# Fitting a helical minibinder to an FHA domain

How can a small protein cover a patch of nonpolar side chains that has charged residues all around it? Burying nonpolar surface releases ordered water, but burying a charge without a partner is costly. The target here, an FHA domain-containing protein from unclassified Bacillota, poses this problem to a 67-residue helical minibinder.

Target sequence: MSEIRVCENCNHPNDINNLECENCGFDLSFVIPIDESELVKQVESSSNTVGTATVGSKNCNLCLVSIDGKVTIPIYNELVIGRDGVQKEYFEKSNYVSRKHAIFYIENGEVFVFDASTNGTFLNDMRLPKLTKSPIHSSDKITFADVSFEVHYANR

Starting binder: NNYFEAERELERLLEEFEREPPEDKAPVLIKLVELIEDNPQFYERFMRRVEPYLTPDYKRFVRTILN

Backbone model:
């Protein structure tokens, strides 16, 4: 059993002796240590009454679930979707998905998608502007060119 | 050979990027970043030329893909 400090900026678990987050550099001096097993409980506990996505907090993490049910992709900061990204074998079946098609960012507990594609990223069937953050929430549909996903809470 | 072709394409895209109005720069930046991924030797030259035009969003994109 070991205690950790979960960064309030990026939700990275840090050794109790770290004064700054090893992932983002955020000050940990005032972060209350928790048991590592409580991190799992905290992720699984759904006490949030607002549809805001939060990694490693009271809210469940968000994930992308393909409409065909074949893949589930956890969303994390700087997740790259595309033929060069995660689940390459799934995406390479499309002739229209870019190598670096979309990027997900997590800022202050909010999750954003960032279109970097040739053929478009669509949020609830609306084409997103290129290289601009677009917030996403549970139940949104996101289509990368011709490949569609739905956003779900990971532990629901 | 491949160096000279990549350098020519880099310069063409840089000129296009500088020429395009702000609302139309994103597609060109995407192409530039793709070229730099395949030709990292040109990174410093690319950054020097595009830096004056980088918004926070463009800078974040460049950082995420090229770093």
């Amino acid at each position: 059993m070991s205690e950790i400090r979960v960064c309030e900026n990026c939700n990275h678990p840090n050794d109790i002796n770290n004064l700054e987050c090893e992932n983002c550099g955020f000050d940990l001096s005032f972060v209350i240590p928790i048991d590592e097993s409580e991190l799992v409980k905290q992720v699984e506990s759904s006490s949030n009454t607002v549809g805001t996505a939060t990694v490693g907090s009271k809210n469940c993490n968000l994930c992308l679930v393909s409409i065909d049910g074949k893949v589930t992709i956890p969303i994390y900061n700087e997740l790259v979707i595309g033929r060069d990204g995660v689940q390459k074998e799934y995406f390479e079946k499309s002739n229209y998905v870019s190598r670096k098609h979309a990027i997900f960012y997590i800022e202050n507990g909010e999750v954003f998608v960032f279109d970097a594609s040739t053929n478009g990223t669509f949020l609830n069937d609306m084409r997103l502007p290129k290289l601009t953050k677009s917030p996403i929430h549970s139940s949104d549909k996101i289509t990368f060119a011709d490949v569609s996903f739905e956003v779900h809470y990971a532990n629901r | 050979n491949n160096y000279f072709e990549a350098e020519r394409e880099l310069e063409r895209l840089l000129e296009e990027f500088e020429r395009e109005p702000p609302e139309d720069k994103a597609p060109v930046l995407i192409k530039l970043v793709e070229l730099i991924e395949d030709n990292p030797q040109f990174y410093e030259r690319f950054m020097r030329r595009v830096e004056p035009y980088l918004t926070p969003d463009y800078k974040r994109f460049v950082r995420t893909i090229l770093n």

The target's strands supply I103, Y105 and F114, and its loops add A116 and L131. Nearby lie acidic E78, D84 and E107 and basic R99, K100, K130 and K133. The binder faces this site with helices 2 and 4.

Every structure here is modelled, and every outcome is a prediction drawn from such a model rather than a measurement. Each design edits the baseline, the best binder so far, and is compared with it.

## E37→W + R60→W + F61→E

Together, E37→W + R60→W + F61→E bring a large predicted loss. In the baseline, E37 on helix 2 pairs with target K100. On helix 4, R60 pairs with target E107, and F61 rests on target I103, A116 and L131. The edited binder cannot be placed reliably. Removing salt bridges and putting a carboxylate against nonpolar surface could both hurt, but their effects are not separated.

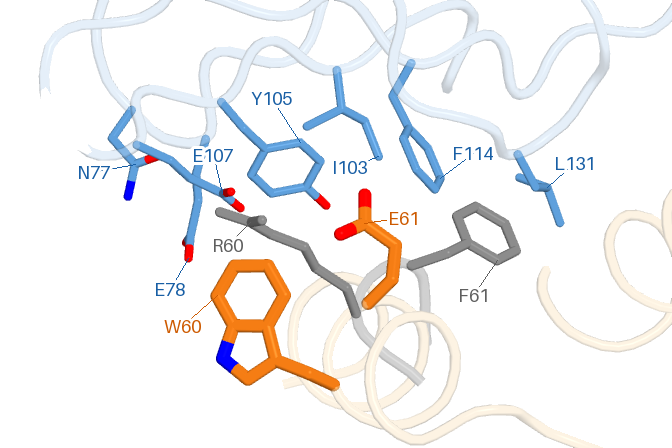
Binder edits F61→E + R60→W overlaid on the earlier pose near target I103, Y105, E107 and L131, with old side chains gray, new ones orange and target residues blue. Throughout, dashed lines are the polar contacts of just the one model drawn; only those that persist from model to model count as bonds in the text.

## L29→S

L29→S is computed to be strongly unfavorable. L29, on helix 2, only grazes target L131, yet the serine design has no dependable binding pose. So light a contact hardly explains the result. Perhaps leucine also supports the binder's own packing, as a small polar residue could not.

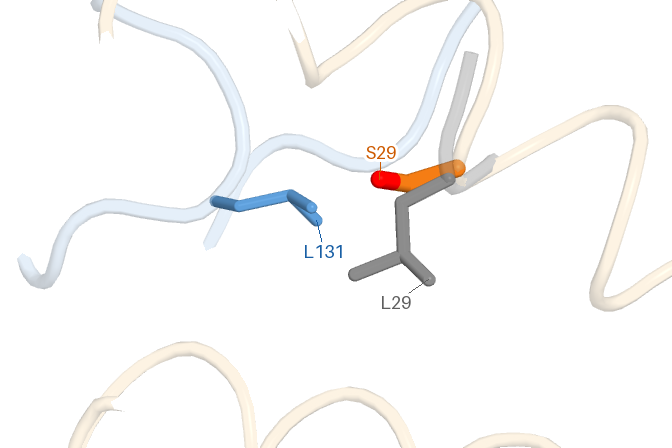
L29→S overlaid on the earlier pose beside target L131.

## A26→W

A26→W comes out far behind in the prediction. The alanine methyl on helix 2 sits against target L131, and with tryptophan no convincing complex emerges. There is probably too little room here for an indole ring.

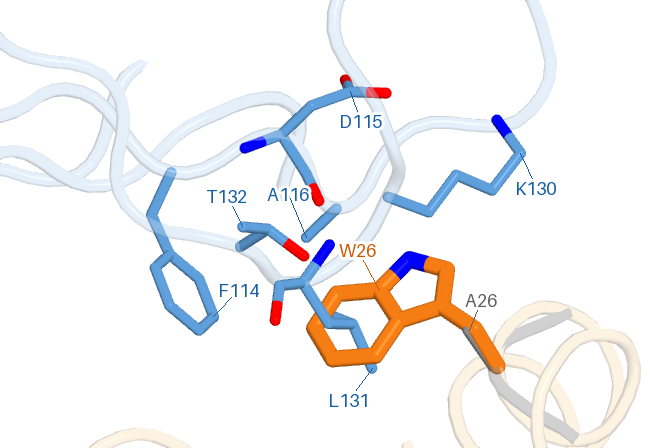
A26→W overlaid on the earlier pose near target F114, K130 and L131.

## I30→V

I30→V is expected to reduce affinity sharply. From helix 2, I30 reaches target A116, K130 and L131. Valine keeps A116 and L131 but falls short of K130. The two side chains differ by a single carbon, which suggests that reach matters here as well as nonpolar character.

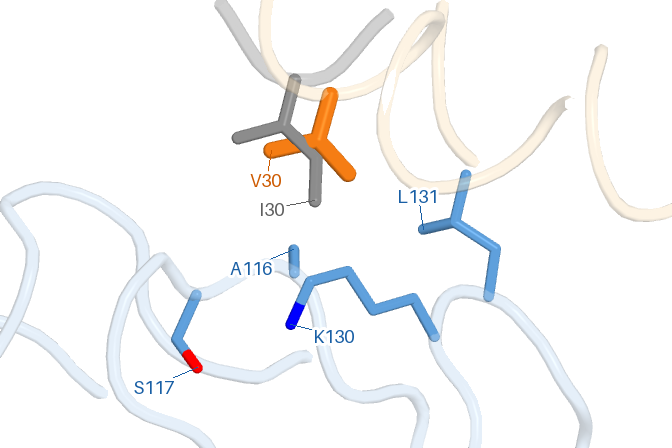
I30→V with target A116, S117, K130 and L131.

## I30→K

The edit I30→K gives a large predicted loss. Isoleucine's packing gives way to an uncertain pose. Lysine has ample length, but it lacks the branched shape and would probably bring a positive charge against nonpolar surface, close to target K130.

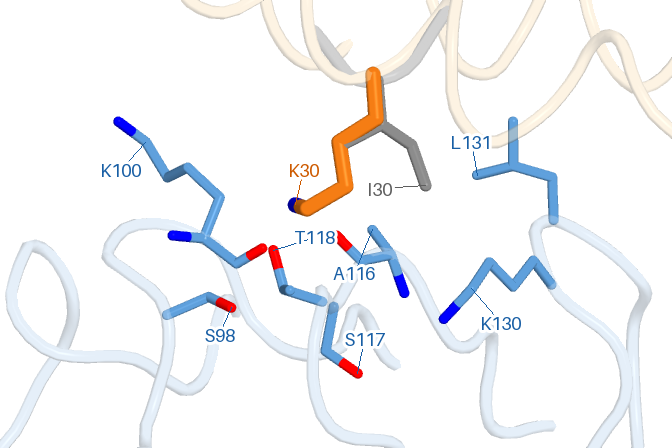
I30→K overlaid on the earlier pose near target K100, A116, K130 and L131.

## T64→Y

With T64→Y, the design falls far behind in the prediction. T64, on helix 4, touches target E78 and I103 and hydrogen bonds to Y105. The tyrosine design yields no trustworthy pose. Tyrosine also has a hydroxyl, but holds it at the end of a rigid ring that may not fit.

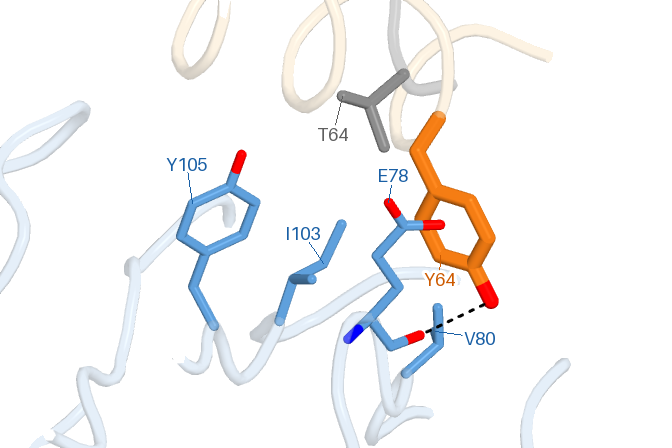
T64→Y with target E78, V80, I103 and Y105.

## T64→I

T64→I is computed to be favorable. Isoleucine keeps the contacts with target E78 and I103 and trades the hydrogen bond to Y105 for packing against it. Like threonine, it branches at the beta carbon, so it plausibly adds nonpolar surface in a shape the site accepts.

Neighbors shift too. Binder R60 and R63 gain salt bridges with target E78, R60 is no longer close to the like charge of target K133, and binder F61 exchanges target I103 for F114. These changes may contribute. The baseline now carries I64.

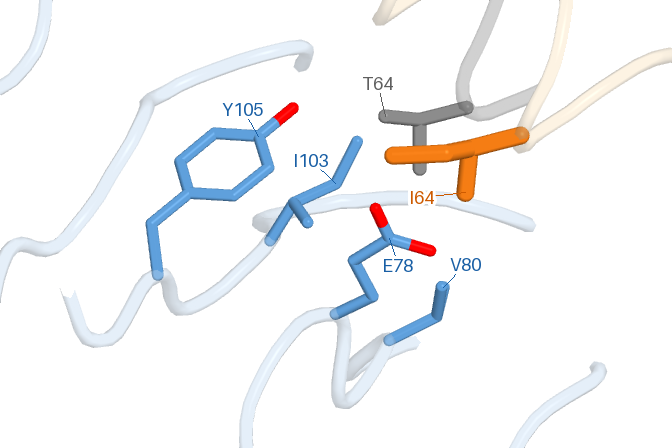
T64→I with target E78, V80, I103 and Y105.

## L29→F

L29→F is expected to enhance affinity. In the current baseline L29 lies against target L131, and phenylalanine keeps that partner. Its broader ring may cover L131 better or firm up the binder's packing, and either reading fits the predicted loss with serine. F29 joins I64 in the baseline.

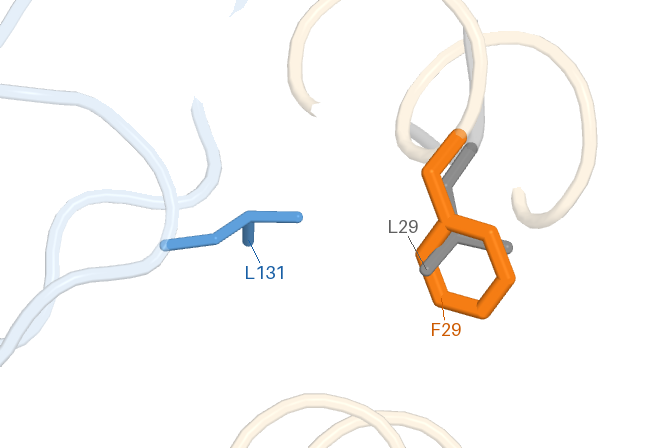
L29→F beside target L131.

## E37→D

E37→D leaves the prediction about level. In this baseline, E37 forms salt bridges with target R99 and K100 while lying near acidic D84. The shorter aspartate keeps K100, loses R99 and remains near D84. The link from this position to R99 therefore seems dispensable. The baseline retains E37.

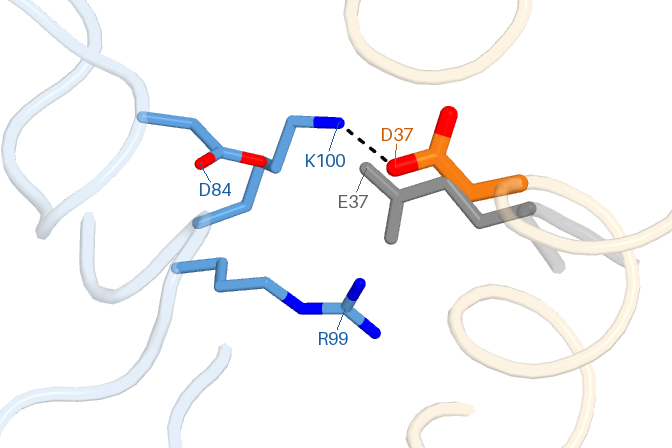
E37→D with target D84, R99 and K100.

## Y58→E

Y58→E comes out behind in the prediction. Both side chains touch target L131 from helix 4, and binder D57 gains packing and a salt bridge with target K133. That addition apparently cannot offset the cost of replacing an aromatic ring with a charge beside a leucine.

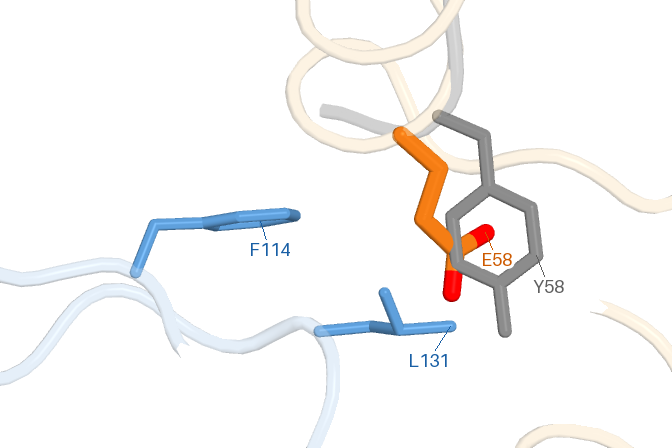
Y58→E with target F114 and L131.

## I30→S

A large predicted loss follows I30→S. Isoleucine spans target A116, K130 and L131, whereas the serine design has no reliable placement. Serine is probably too short and too polar. Taken with valine and lysine, it suggests that both size and chemistry are constrained here.

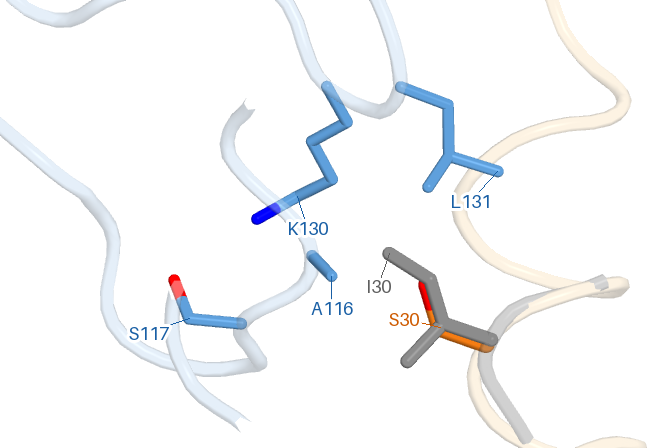
I30→S overlaid on the earlier pose near target A116, K130 and L131.

## I65→M

I65→M is computed to be highly unfavorable. I65, on helix 4, contacts target K100 and I103. Methionine stays against K100 and adds a backbone hydrogen bond to it, but leaves I103. Compact, branched packing on I103 appears to be worth more than the new bond, and methionine's flexibility may add a cost.

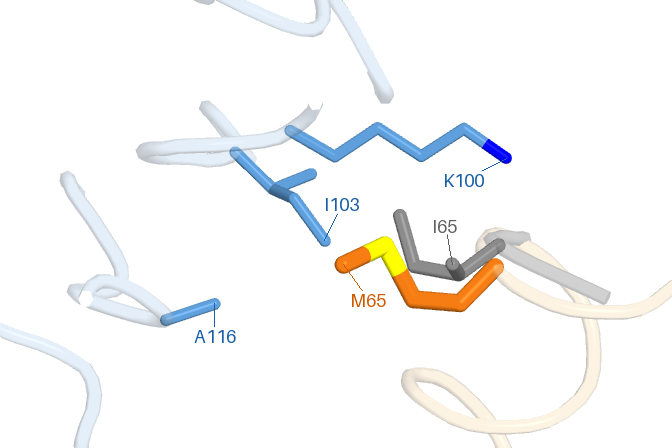
I65→M with target K100, I103 and A116.

## A26→G + F29→L + F61→N

The combination A26→G + F29→L + F61→N is expected to reduce affinity greatly. All three original residues touch target L131, and F61 also meets target I103, F114 and A116. The new pose is unresolved. Each edit removes nonpolar surface, and glycine can loosen a helix, so the blame cannot be assigned to one.

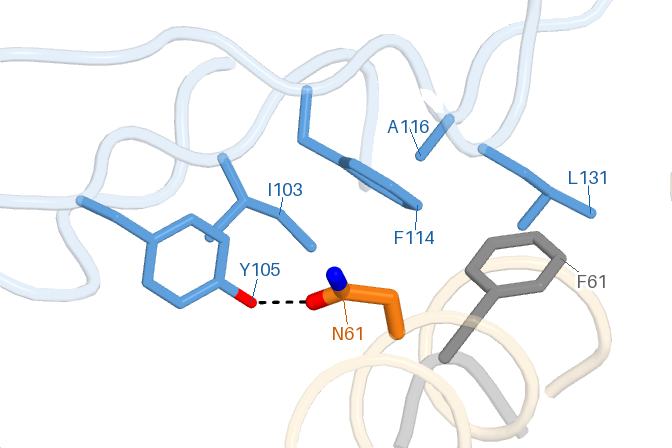
F61→N with target I103, F114, A116 and L131.

## R60→H + F61→L + I64→M

R60→H + F61→L + I64→M lands far behind in the prediction. Baseline R60 pairs with target E78 and E107 and hydrogen bonds to N77, while binder F61 and I64 cover the nonpolar strand residues. No credible pose is found after the edits. Histidine is shorter and mostly neutral, leucine has no ring and methionine has no branch, and any of these could matter.

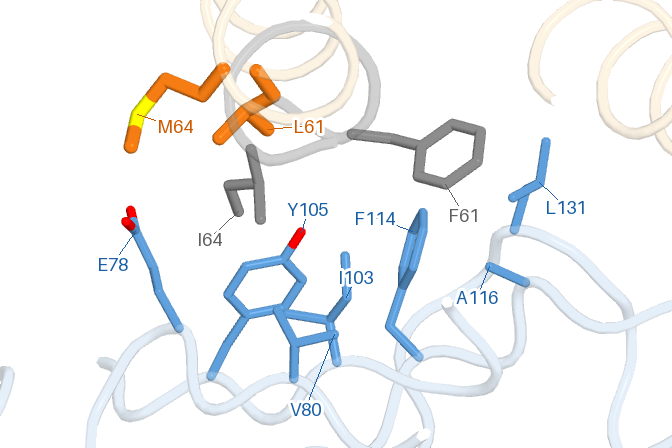
F61→L + I64→M overlaid on the earlier pose near target I103, Y105, F114 and L131.

## Y58→I

Predicted affinity is essentially unchanged by Y58→I. Isoleucine maintains the contact with target L131. Binder D57 leaves target F114 and pairs with K133, though it also nears acidic E107. Compared with glutamate, this suggests that position 58 needs nonpolar surface but not necessarily a ring. Y58 stays in the baseline.

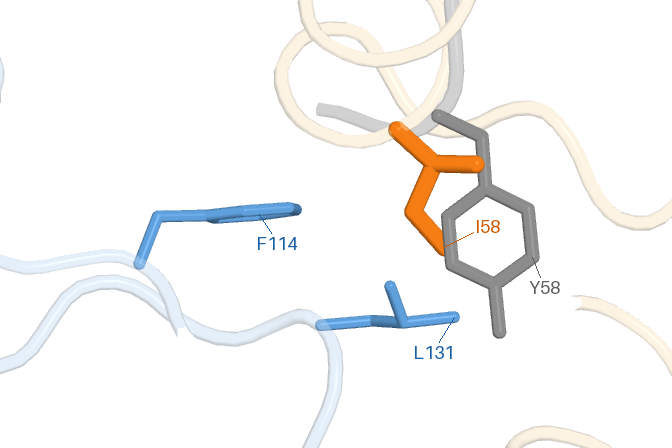
Y58→I with target F114 and L131.

## F29→L + D38→E + M47→L

F29→L + D38→E + M47→L produces a large predicted loss. Leucine at 29 only brushes target L131. Position 38 on helix 2 keeps its salt bridge with target R99, and position 47 on helix 3 has no consistent target contact with either residue. Undoing L29→F probably contributes, but the contacts do not explain the full size of the drop.

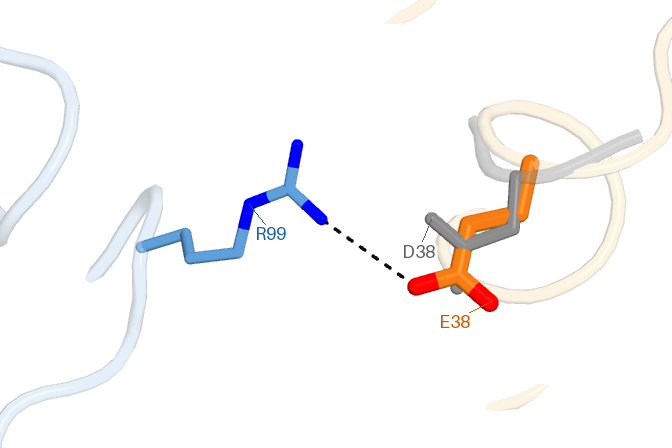
D38→E beside target R99.

## F4→M + R60→Q + F61→Y

F4→M + R60→Q + F61→Y comes out ahead in the prediction. Glutamine gives up arginine's links to target N77, E78 and E107, stays against Y105 and hydrogen bonds to K133. Binder D57 also gains a salt bridge with that lysine. Y61 preserves the ring's contacts with target I103, F114, A116 and L131, while position 4 on helix 1 has no lasting target contact before or after.

A neutral amide may suit the neighborhood of K133, but no edit is tested alone. All three enter the baseline.

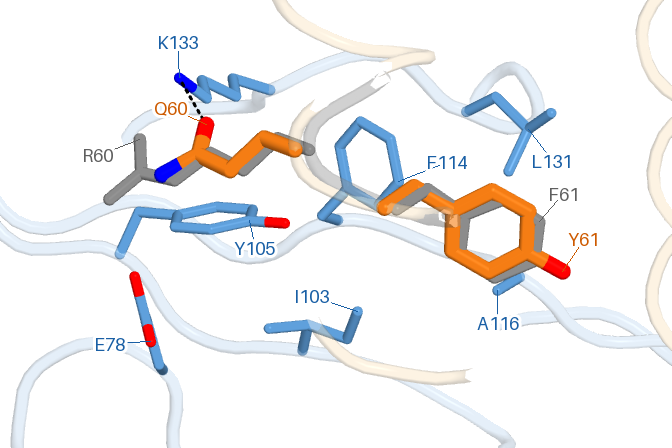
F61→Y + R60→Q with target I103, Y105, F114, L131 and K133.

## A26→R + D57→A + I64→F

A26→R + D57→A + I64→F is computed to be very unfavorable. In the baseline, A26 nestles against target K130 and L131, D57 on helix 4 pairs with target K133, and I64 meets target E78, I103 and Y105. The edited binder has no well-defined pose. Crowding at 26 and 64 would echo the earlier tryptophan and tyrosine designs, although losing the aspartate's charge could also count.

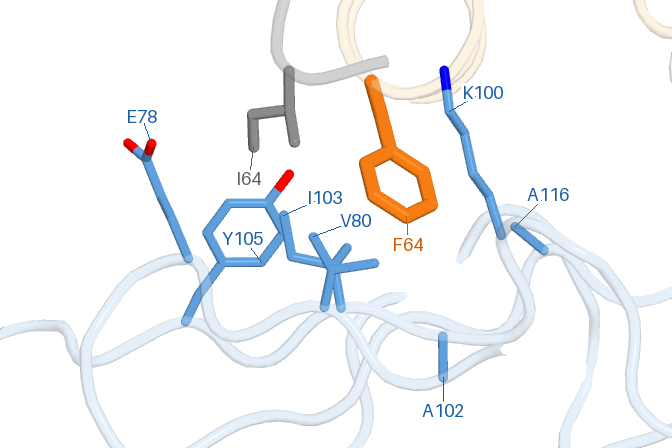
I64→F with target E78, V80, I103 and Y105.

## What this target wants from a binder

The best design carries F4→M + L29→F + R60→Q + F61→Y + T64→I and comes out far ahead of the starting binder in the prediction, with a confidently modelled interface.

Final binder: NNYMEAERELERLLEEFEREPPEDKAPVFIKLVELIEDNPQFYERFMRRVEPYLTPDYKQYVRIILN

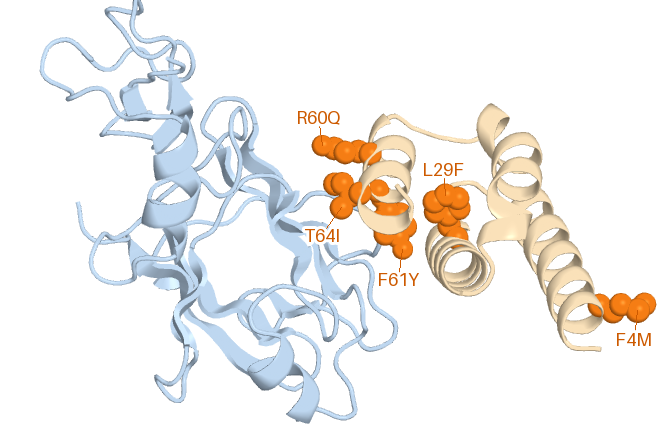
The whole final complex, with the target pale blue, the binder pale orange and side chains that differ from the start as orange spheres.

The predictions favor closely fitted nonpolar side chains on both contacting helices. On helix 2, this means a small alanine at 26, phenylalanine at 29 and isoleucine at 30, gathered around target L131. On helix 4, it means branched isoleucines at 64 and 65 against target I103, and either tyrosine or isoleucine at 58. An aromatic ring at 61 also appears to be preferred, although that position is only ever edited alongside others.

The polar edge seems more adaptable. In the final model, binder E37 and D38 face the target's basic R99 and K100 region, binder D57 and Q60 engage target K133, and binder R63 pairs with target E78. Either acidic residue serves at 37, and arginine's salt bridges at 60 can be given up, at least with the accompanying edits.

The predictions argue against bulk at 26, aromatic rings at 64, serine at 29, shorter or charged residues at 30, glutamate at 58 and methionine at 65. An added hydrogen bond or salt bridge does not rescue the designs here that give up their nonpolar fit.